# Shaping a nanobody against a Marinococcus SRPBCC protein

Our target was an SRPBCC family protein from Marinococcus, possibly a single domain of it.

Target sequence: MTKPEPISHALTFSSTFSCPAVVLFDVWTSHQHFAHWWPNDHACMYVCESVLAPQGKVLFQQVAPEGYDVWETLTYHEVKEPDSITYTKSFSSPEGEALVLPWMSSFPLEVWHKVTFQEEGSATILTIEEAPYRATEAENQAFWFLREAILTVLKRKMERLEEYVAKLPKE

Starting nanobody: QVQLQESGGGLVQPGGSLRLSCAASGSIFRDSFMGWYRQAPGKQREPVAISNRDGTATYAEPVKGRFTISRDNAQNKVYLQMNSLKPEDTAVYYCWLPEPQRFRASWGQGTQVTVSS

Backbone model:
Amino acid sequence: MTKPEPISHALTFSSTFSCPAVVLFDVWTSHQHFAHWWPNDHACMYVCESVLAPQGKVLFQQVAPEGYDVWETLTYHEVKEPDSITYTKSFSSPEGEALVLPWMSSFPLEVWHKVTFQEEGSATILTIEEAPYRATEAENQAFWFLREAILTVLKRKMERLEEYVAKLPKE
Amino acid sequence: QVQLQESGGGLVQPGGSLRLSCAASGSIFRDSFMGWYRQAPGKQREPVAISNRDGTATYAEPVKGRFTISRDNAQNKVYLQMNSLKPEDTAVYYCWLPEPQRFRASWGQGTQVTVSS
Repeated sequence: MTKPEPISHALTFSSTFSCPAVVLFDVWTSHQHFAHWWPNDHACMYVCESVLAPQGKVLFQQVAPEGYDVWETLTYHEVKEPDSITYTKSFSSPEGEALVLPWMSSFPLEVWHKVTFQEEGSATILTIEEAPYRATEAENQAFWFLREAILTVLKRKMERLEEYVAKLPKE
Repeated sequence: QVQLQESGGGLVQPGGSLRLSCAASGSIFRDSFMGWYRQAPGKQREPVAISNRDGTATYAEPVKGRFTISRDNAQNKVYLQMNSLKPEDTAVYYCWLPEPQRFRASWGQGTQVTVSS
């Protein structure tokens, strides 16, 4: 099992959490937790499918009062609990068929992700890598074109995860 | 939602220049992303340029070195200076303001740019 060739369009973001890696891994991968921190404020989230295993799929829906209703699916490639996961993710139909949202013309259909959980004393460093998956050159360029917008979304989502983790019961 | 109106399109000879303008109305965030897409007949819309939140710009490969995006936040405008125009630049140019947290974007109605050979 080898790391992909260097990805020239990869985006990386890191954040530190005051919890053990096993806890943060569970918060990321368990649908019970995921549904609480993934959606935007005031959005309802429904997890229709969740299988944490190589080739396992997750299918979920987010509905917000602002009038959006989006579906997403992901497929795990590697699961090394509690250290790392890799998966591809896309927007989808309710049936799980991958699609590209209209405002993201030429954006890659699927985006590869690697999430690592590195325990450092009483804290865990979470690192996220994102890159186009099996993408054309035009799709690579469209992903890179939107990189700052993607990072803005990631940063806000990590802030919500930090808030969620802070509310978890302590030992 | 922001309303966007483009202007400045027209007919120009190869090697010529045009400056597109996009006026935004309604409320916009000072640090919003704003940019330009284009669509040639029978093709999908493709990215041209985006003005990032920190004031830097990103350009699609076909236009690097020839096009310059700029913005005037006080007047809620974004500009696209197009130099060294080529026939393959012929397209409808759309002003574009993404709202990534809402899974949508605002689009202008477009302005035609025609580079005749």

Numbering runs sequentially along each chain. Every structure and every verdict on binding was computed, not measured.

The site joined a helical stretch, Trp144 to Arg156, with strand residues including Gln62, Tyr68, Val70 and Phe91, and loops carrying Asn40, Leu101 and Trp103. The nanobody's framework and CDR2 gathered around target Phe145, while CDR3 reached the strands and loops. Each trial edited the best design so far, which we call the reference.

## Trial 1: Thr58Val, Pro100Arg, Ala105Gln

For the Thr58Val, Pro100Arg and Ala105Gln variant, predicted affinity fell far below the reference. In CDR2, Thr58 had rested on target Phe145. In CDR3, Pro100 had grazed target Trp103, Ala149 and Val153, and Ala105 had lain against that tryptophan. Larger polar side chains may have crowded this greasy patch, but the variant had no reliable pose to examine.

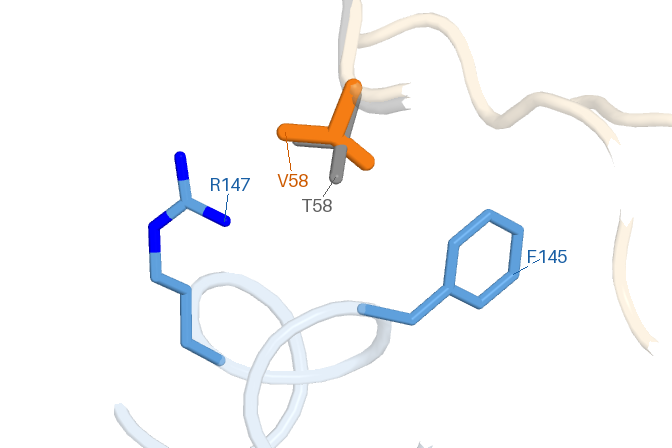
Thr58Val overlaid on the earlier pose near target Phe145 and Arg147, with the old side chain gray, the new one orange and target residues blue. Dashes in these pictures mark polar contacts in a single prediction; the text goes by what most predictions agree on, which may be fewer bonds.

## Trial 2: Arg53Asn, Thr58Tyr

For predicted binding, Arg53Asn with Thr58Tyr, both in CDR2, was harmful. Position 53 lost its faint touch on target Thr152, and Tyr58 met target Glu148 instead of Phe145. Binder Asn52 also left Glu148, and binder Trp96 left Phe145, so the bulky ring may have disturbed neighbouring packing.

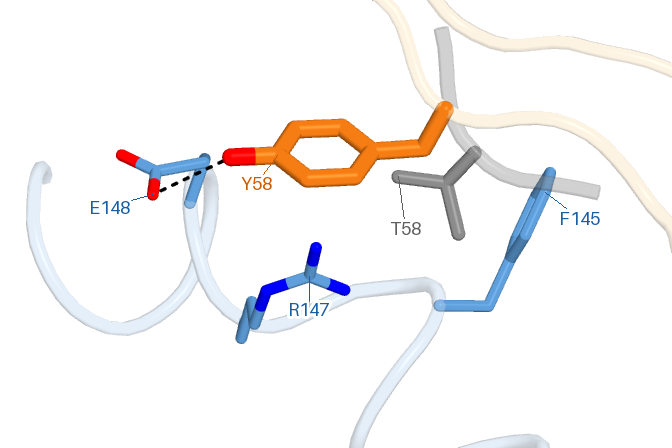
Thr58Tyr beside target Phe145, Arg147 and Glu148.

## Trial 3: Ile50Trp, Thr58Val, Arg102Phe

Modelling of Ile50Trp, Thr58Val and Arg102Phe placed the variant below the reference. In CDR2, Trp50 kept isoleucine's contact with target Phe145, hydrogen-bonded to its backbone and reached Glu148. Val58 stayed on Phe145, and CDR3's Phe102 packed against target Glu66 and Tyr68, which arginine had only brushed. Although binder Asn52 lost Glu148, these mostly richer contacts did not explain the decline.

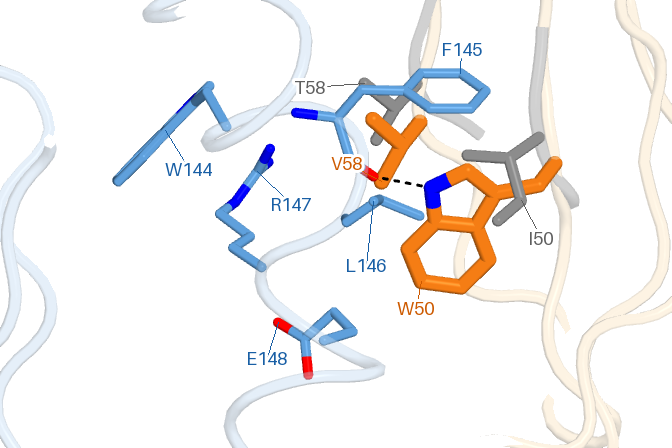
Ile50Trp and Thr58Val with target Trp144 through Glu148.

## Trial 4: Ile50Lys, Asn52Tyr, Ala105Val

We next looked at Ile50Lys, Asn52Tyr and Ala105Val, and the prediction was sharply reduced binding. The original residues had touched target Phe145, Glu148 and Trp103, respectively. Burying lysine's charge or fitting larger side chains could have been costly, but no dependable pose emerged to tell us.

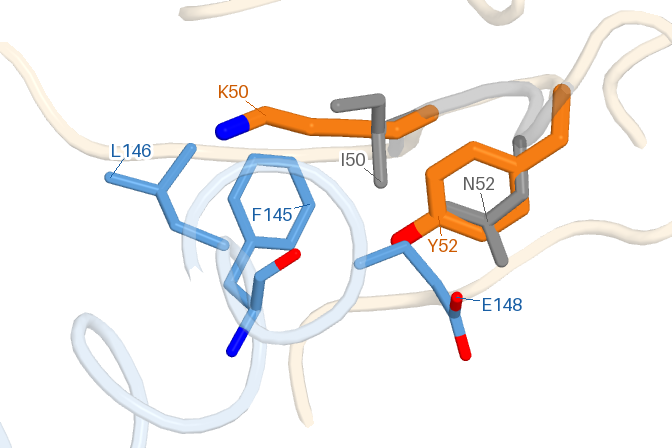
Asn52Tyr and Ile50Lys overlaid on the earlier pose near target Phe145, Leu146 and Glu148.

## Trial 5: Gln101Leu, Phe103Tyr

With Gln101Leu and Phe103Tyr in CDR3, predicted affinity rose, and both edits entered the reference. Binder Leu101 kept the backbone hydrogen bond to target Asn40 and the packing on Arg156, adding hydrophobic Val153. Tyr103 retained phenylalanine's pocket of target Gln62, Tyr68, Val70, Phe91 and Leu101, touched Asn40 and hydrogen-bonded to Gln62. Its backbone bond to target Trp103 disappeared, while binder Trp96 bonded to that residue's backbone. Tyrosine plausibly suited a greasy pocket with a polar rim, though either edit could have driven the gain.

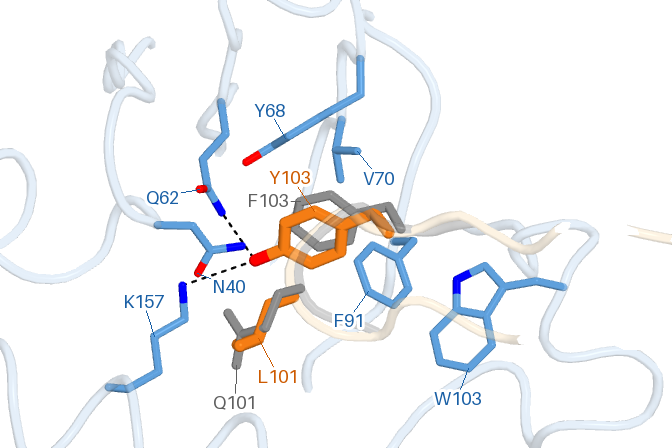
Phe103Tyr and Gln101Leu among target residues including Asn40, Gln62, Tyr68, Val70 and Phe91.

## Trial 6: Leu101Asn, Ala105Val

Leu101Asn with Ala105Val was very harmful to predicted binding. Binder Asn101 preserved the backbone bond to target Asn40 but lost Val153 and Arg156, as a short polar side chain might. Val105 still touched target Trp103, yet hydrogen bonds from binder Arg45 to target Ser105 and from binder Trp96 to target Trp103 vanished. New contacts with target Glu66 and Glu72 evidently did not compensate.

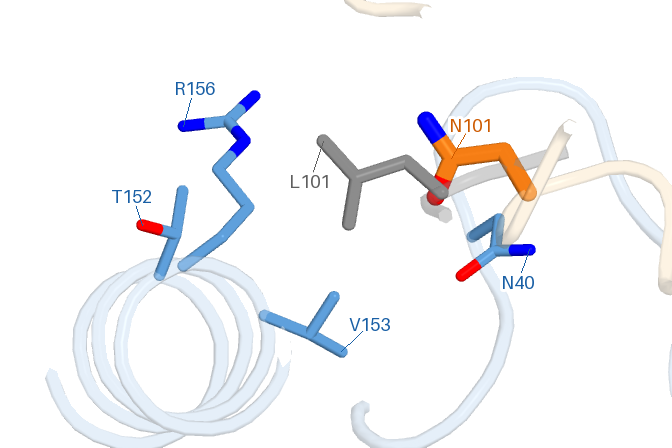
Leu101Asn near target Asn40, Thr152, Val153 and Arg156.

## Trial 7: Thr58Ile, Arg102Lys, Tyr103Leu

For Thr58Ile, Arg102Lys and Tyr103Leu, modelling put binding far below the reference. Ile58 added target Arg147 to its Phe145 contact, while Lys102 only skimmed target Tyr68, where arginine had packed. Leu103 regained the backbone bond to target Trp103, but kept only Val70 and Phe91 of the pocket and lost the Gln62 hydrogen bond. An underfilled pocket seemed the likeliest explanation.

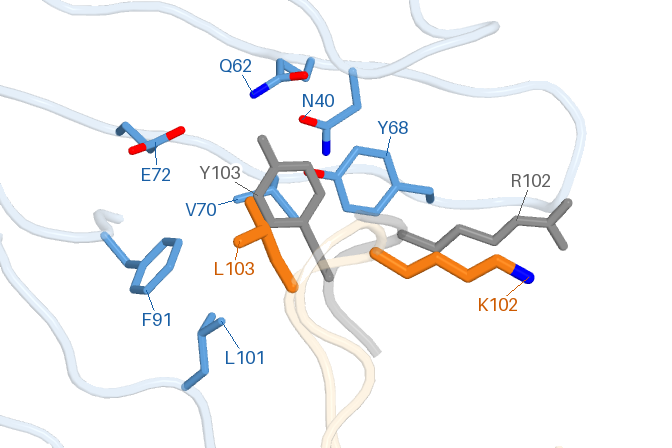
Tyr103Leu and Arg102Lys among target residues including Gln62, Tyr68, Val70 and Phe91.

## Trial 8: Arg102Gly, Ala105Val

Then came Arg102Gly with Ala105Val, and the predicted call was much weaker binding, with no trustworthy pose. Glycine removed the side chain that had lain on target Tyr68 and may have loosened CDR3. Valine again added bulk beside target Trp103. Every enlargement of binder Ala105 had accompanied a large predicted loss, although none was tested alone.

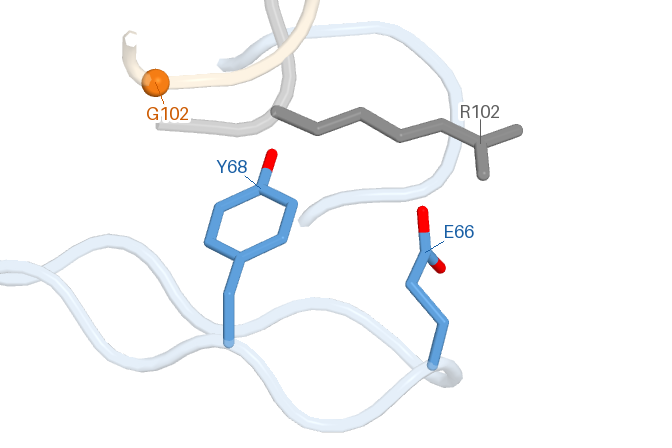
Arg102Gly overlaid on the earlier pose near target Glu66 and Tyr68.

## Trial 9: Arg53Tyr, Thr58Ser

For the Arg53Tyr and Thr58Ser variant, predicted affinity rose, making it the reference. Tyr53 had no lasting target contact, where arginine had grazed Thr152. Ser58 traded packing on target Phe145 for a hydrogen bond to Arg147, perhaps because a smaller side chain could place its hydroxyl more freely. Binder Thr56 took over from Asn52 against target Glu148, and the framework lost its contacts with target Ser105. Neither edit was isolated.

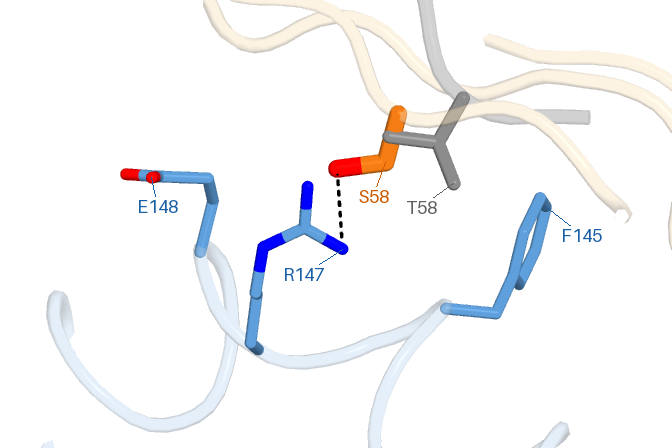
Thr58Ser beside target Phe145, Arg147 and Glu148.

## Trial 10: Asp31Asn, Asn52Ser

In the predictions, Asp31Asn with Asn52Ser harmed binding. CDR1's Asp31 had only brushed target Thr152, and Asn52 had brushed Glu148; neither replacement held a contact. Binder Pro100 lost target Ala149, while other CDR3 packing grew. Such small shifts offered no clear explanation.

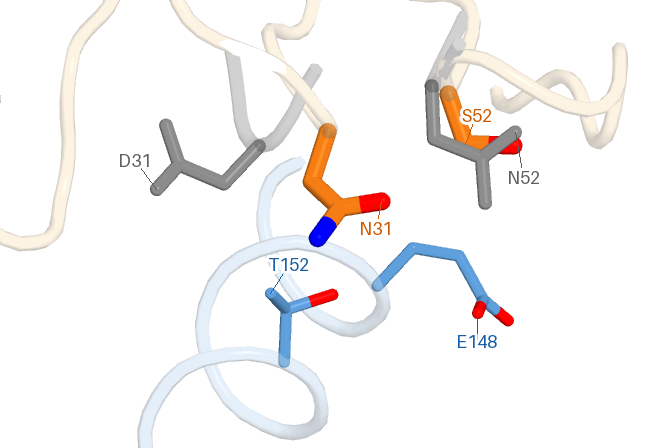
Asp31Asn and Asn52Ser near target Glu148 and Thr152.

## Trial 11: Phe33Leu, Thr56Ile, Pro98Leu

Modelling of Phe33Leu, Thr56Ile and Pro98Leu, one edit in each CDR, placed them above the reference, and all were carried forward. Leu33 kept target Glu148 and Ala149 but released Thr152. Ile56 stayed on Glu148, and Leu98 stayed on target Trp103, which binder Trp96 left. Binder Asn52 now hydrogen-bonded to Glu148, and Ser58 both packed on target Phe145 and bonded to its backbone. Together, the aliphatic side chains may have seated CDR2 better against the helix.

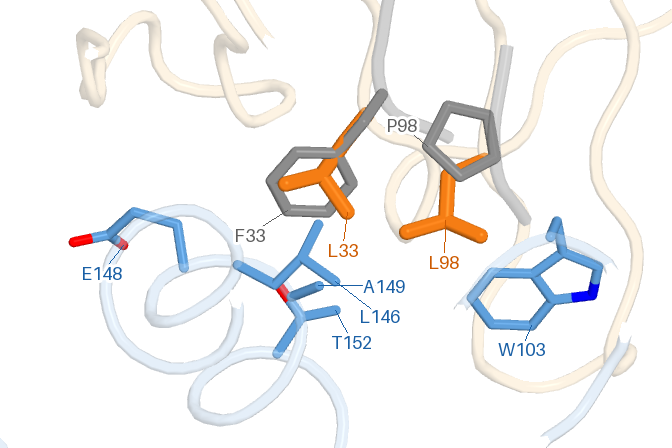
Phe33Leu and Pro98Leu near target Trp103, Leu146, Glu148, Ala149 and Thr152.

## Trial 12: Phe29Ser, Leu33Phe, Tyr53Arg

We turned to Phe29Ser, Leu33Phe and Tyr53Arg, which left predicted binding about unchanged, so the reference stood. Binder positions 29 and 53 had no persistent contacts before or after. Phe33 regained target Thr152, which binder Asp31 also reached, but the two newest CDR2 hydrogen bonds disappeared. Gains and losses may have cancelled.

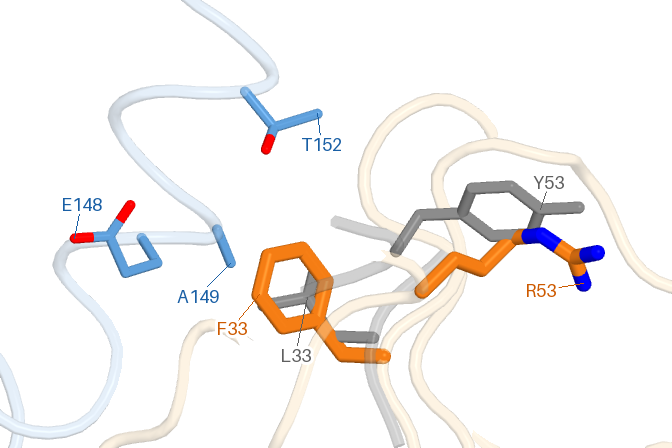
Leu33Phe and Tyr53Arg near target Glu148, Ala149 and Thr152.

## Trial 13: Leu101Ile, Tyr103Asp

With Leu101Ile and Tyr103Asp, predicted affinity fell. Ile101 behaved much like leucine, exchanging packing on target Asn40 for Thr152. Asp103 hydrogen-bonded to target Asn40 and Tyr68, but abandoned Gln62, Val70, Phe91 and Leu101. A small charged group was probably a poor substitute for a ring in that largely hydrophobic pocket.

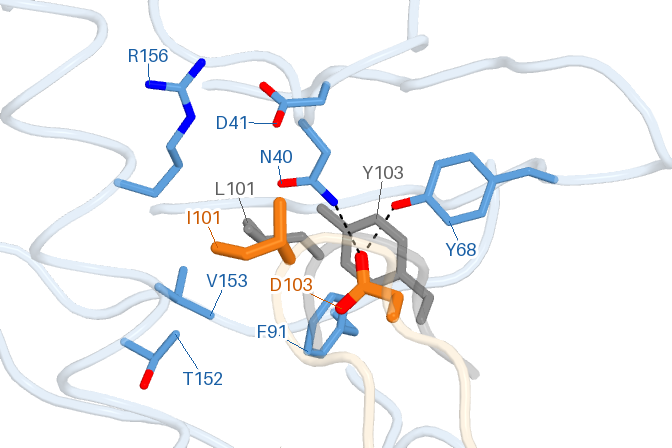
Tyr103Asp and Leu101Ile among target residues including Asn40, Tyr68, Phe91, Val153 and Arg156.

## Trial 14: Leu33Phe, Ser58Asn

For predicted binding, Leu33Phe with Ser58Asn made little difference, and neither was kept. Phe33 again reached target Thr152, while binder Asn52 again lost its bond to Glu148. Asn58 gave up target Phe145 but preserved the hydrogen bond to Arg147 and packed against it, suggesting that another compact polar residue could serve here.

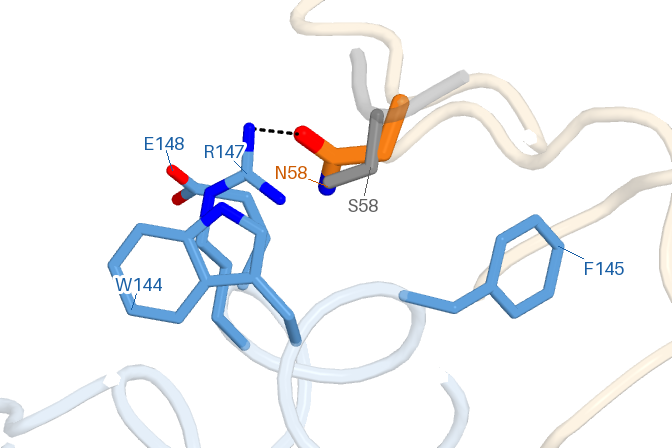
Ser58Asn beside target Trp144, Phe145, Arg147 and Glu148.

## Trial 15: Asp31Pro, Tyr103Trp

Modelling of Asp31Pro and Tyr103Trp placed the pair below the reference. Pro31 packed on target Thr152, which aspartate had only grazed. The binder's new tryptophan kept the pocket's hydrophobic contacts and gained packing and a backbone bond with the target's own Trp103, but lost the Gln62 hydrogen bond. Binder Pro100 shifted from target Val153 to Thr152. The missing hydroxyl may have mattered, though the proline could also have been responsible.

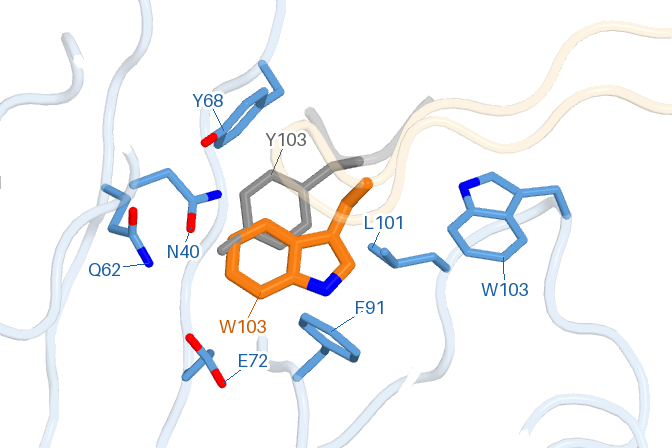
Tyr103Trp among target residues including Gln62, Tyr68, Phe91, Leu101 and Trp103.

## What this target wants from a binder

The overall best design came from trial 11, with a confidently modelled interface and far better predicted binding than the start. It carried Phe33Leu, Arg53Tyr, Thr56Ile, Thr58Ser, Pro98Leu, Gln101Leu and Phe103Tyr.

Final nanobody: QVQLQESGGGLVQPGGSLRLSCAASGSIFRDSLMGWYRQAPGKQREPVAISNYDGIASYAEPVKGRFTISRDNAQNKVYLQMNSLKPEDTAVYYCWLLEPLRYRASWGQGTQVTVSS

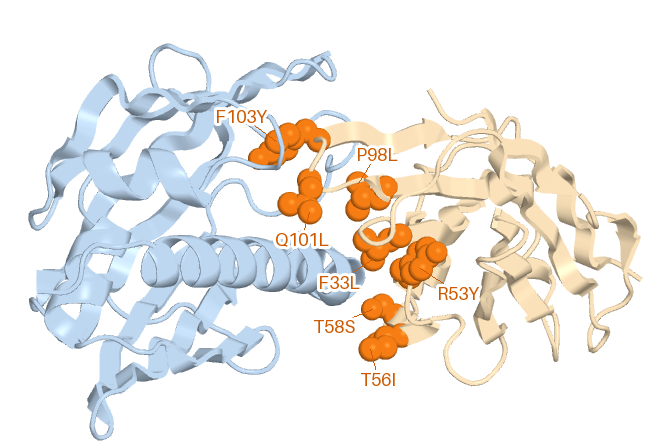
The final complex, with the target pale blue, the binder pale orange and side chains differing from the start as orange spheres.

Because edits always came in groups, preferences at single positions remain inferences. In CDR3, the predictions favored tyrosine at 103, filling the pocket of target Tyr68, Val70, Phe91 and Leu101 while hydrogen-bonding to Gln62. They favored leucine at binder 101 against target Val153 and Arg156, with its backbone bonded to Asn40. Binder Leu98 and a small Ala105 flanked target Trp103.

Along the helix, they favored hydrophobic cover for target Phe145 from binder Tyr37, Pro47 and Ile50, with Trp96 on target Leu146. Target Glu148 took packing from binder Leu33 and Ile56 and a hydrogen bond from Asn52. Position 58 suited serine or asparagine bonded to target Arg147, while 33 tolerated leucine or phenylalanine.

The predictions argued against enlarging binder Ala105, putting bulky or charged residues at 50, making 58 large or greasy, placing a short polar residue at 101, and replacing Tyr103 with leucine, aspartate or tryptophan.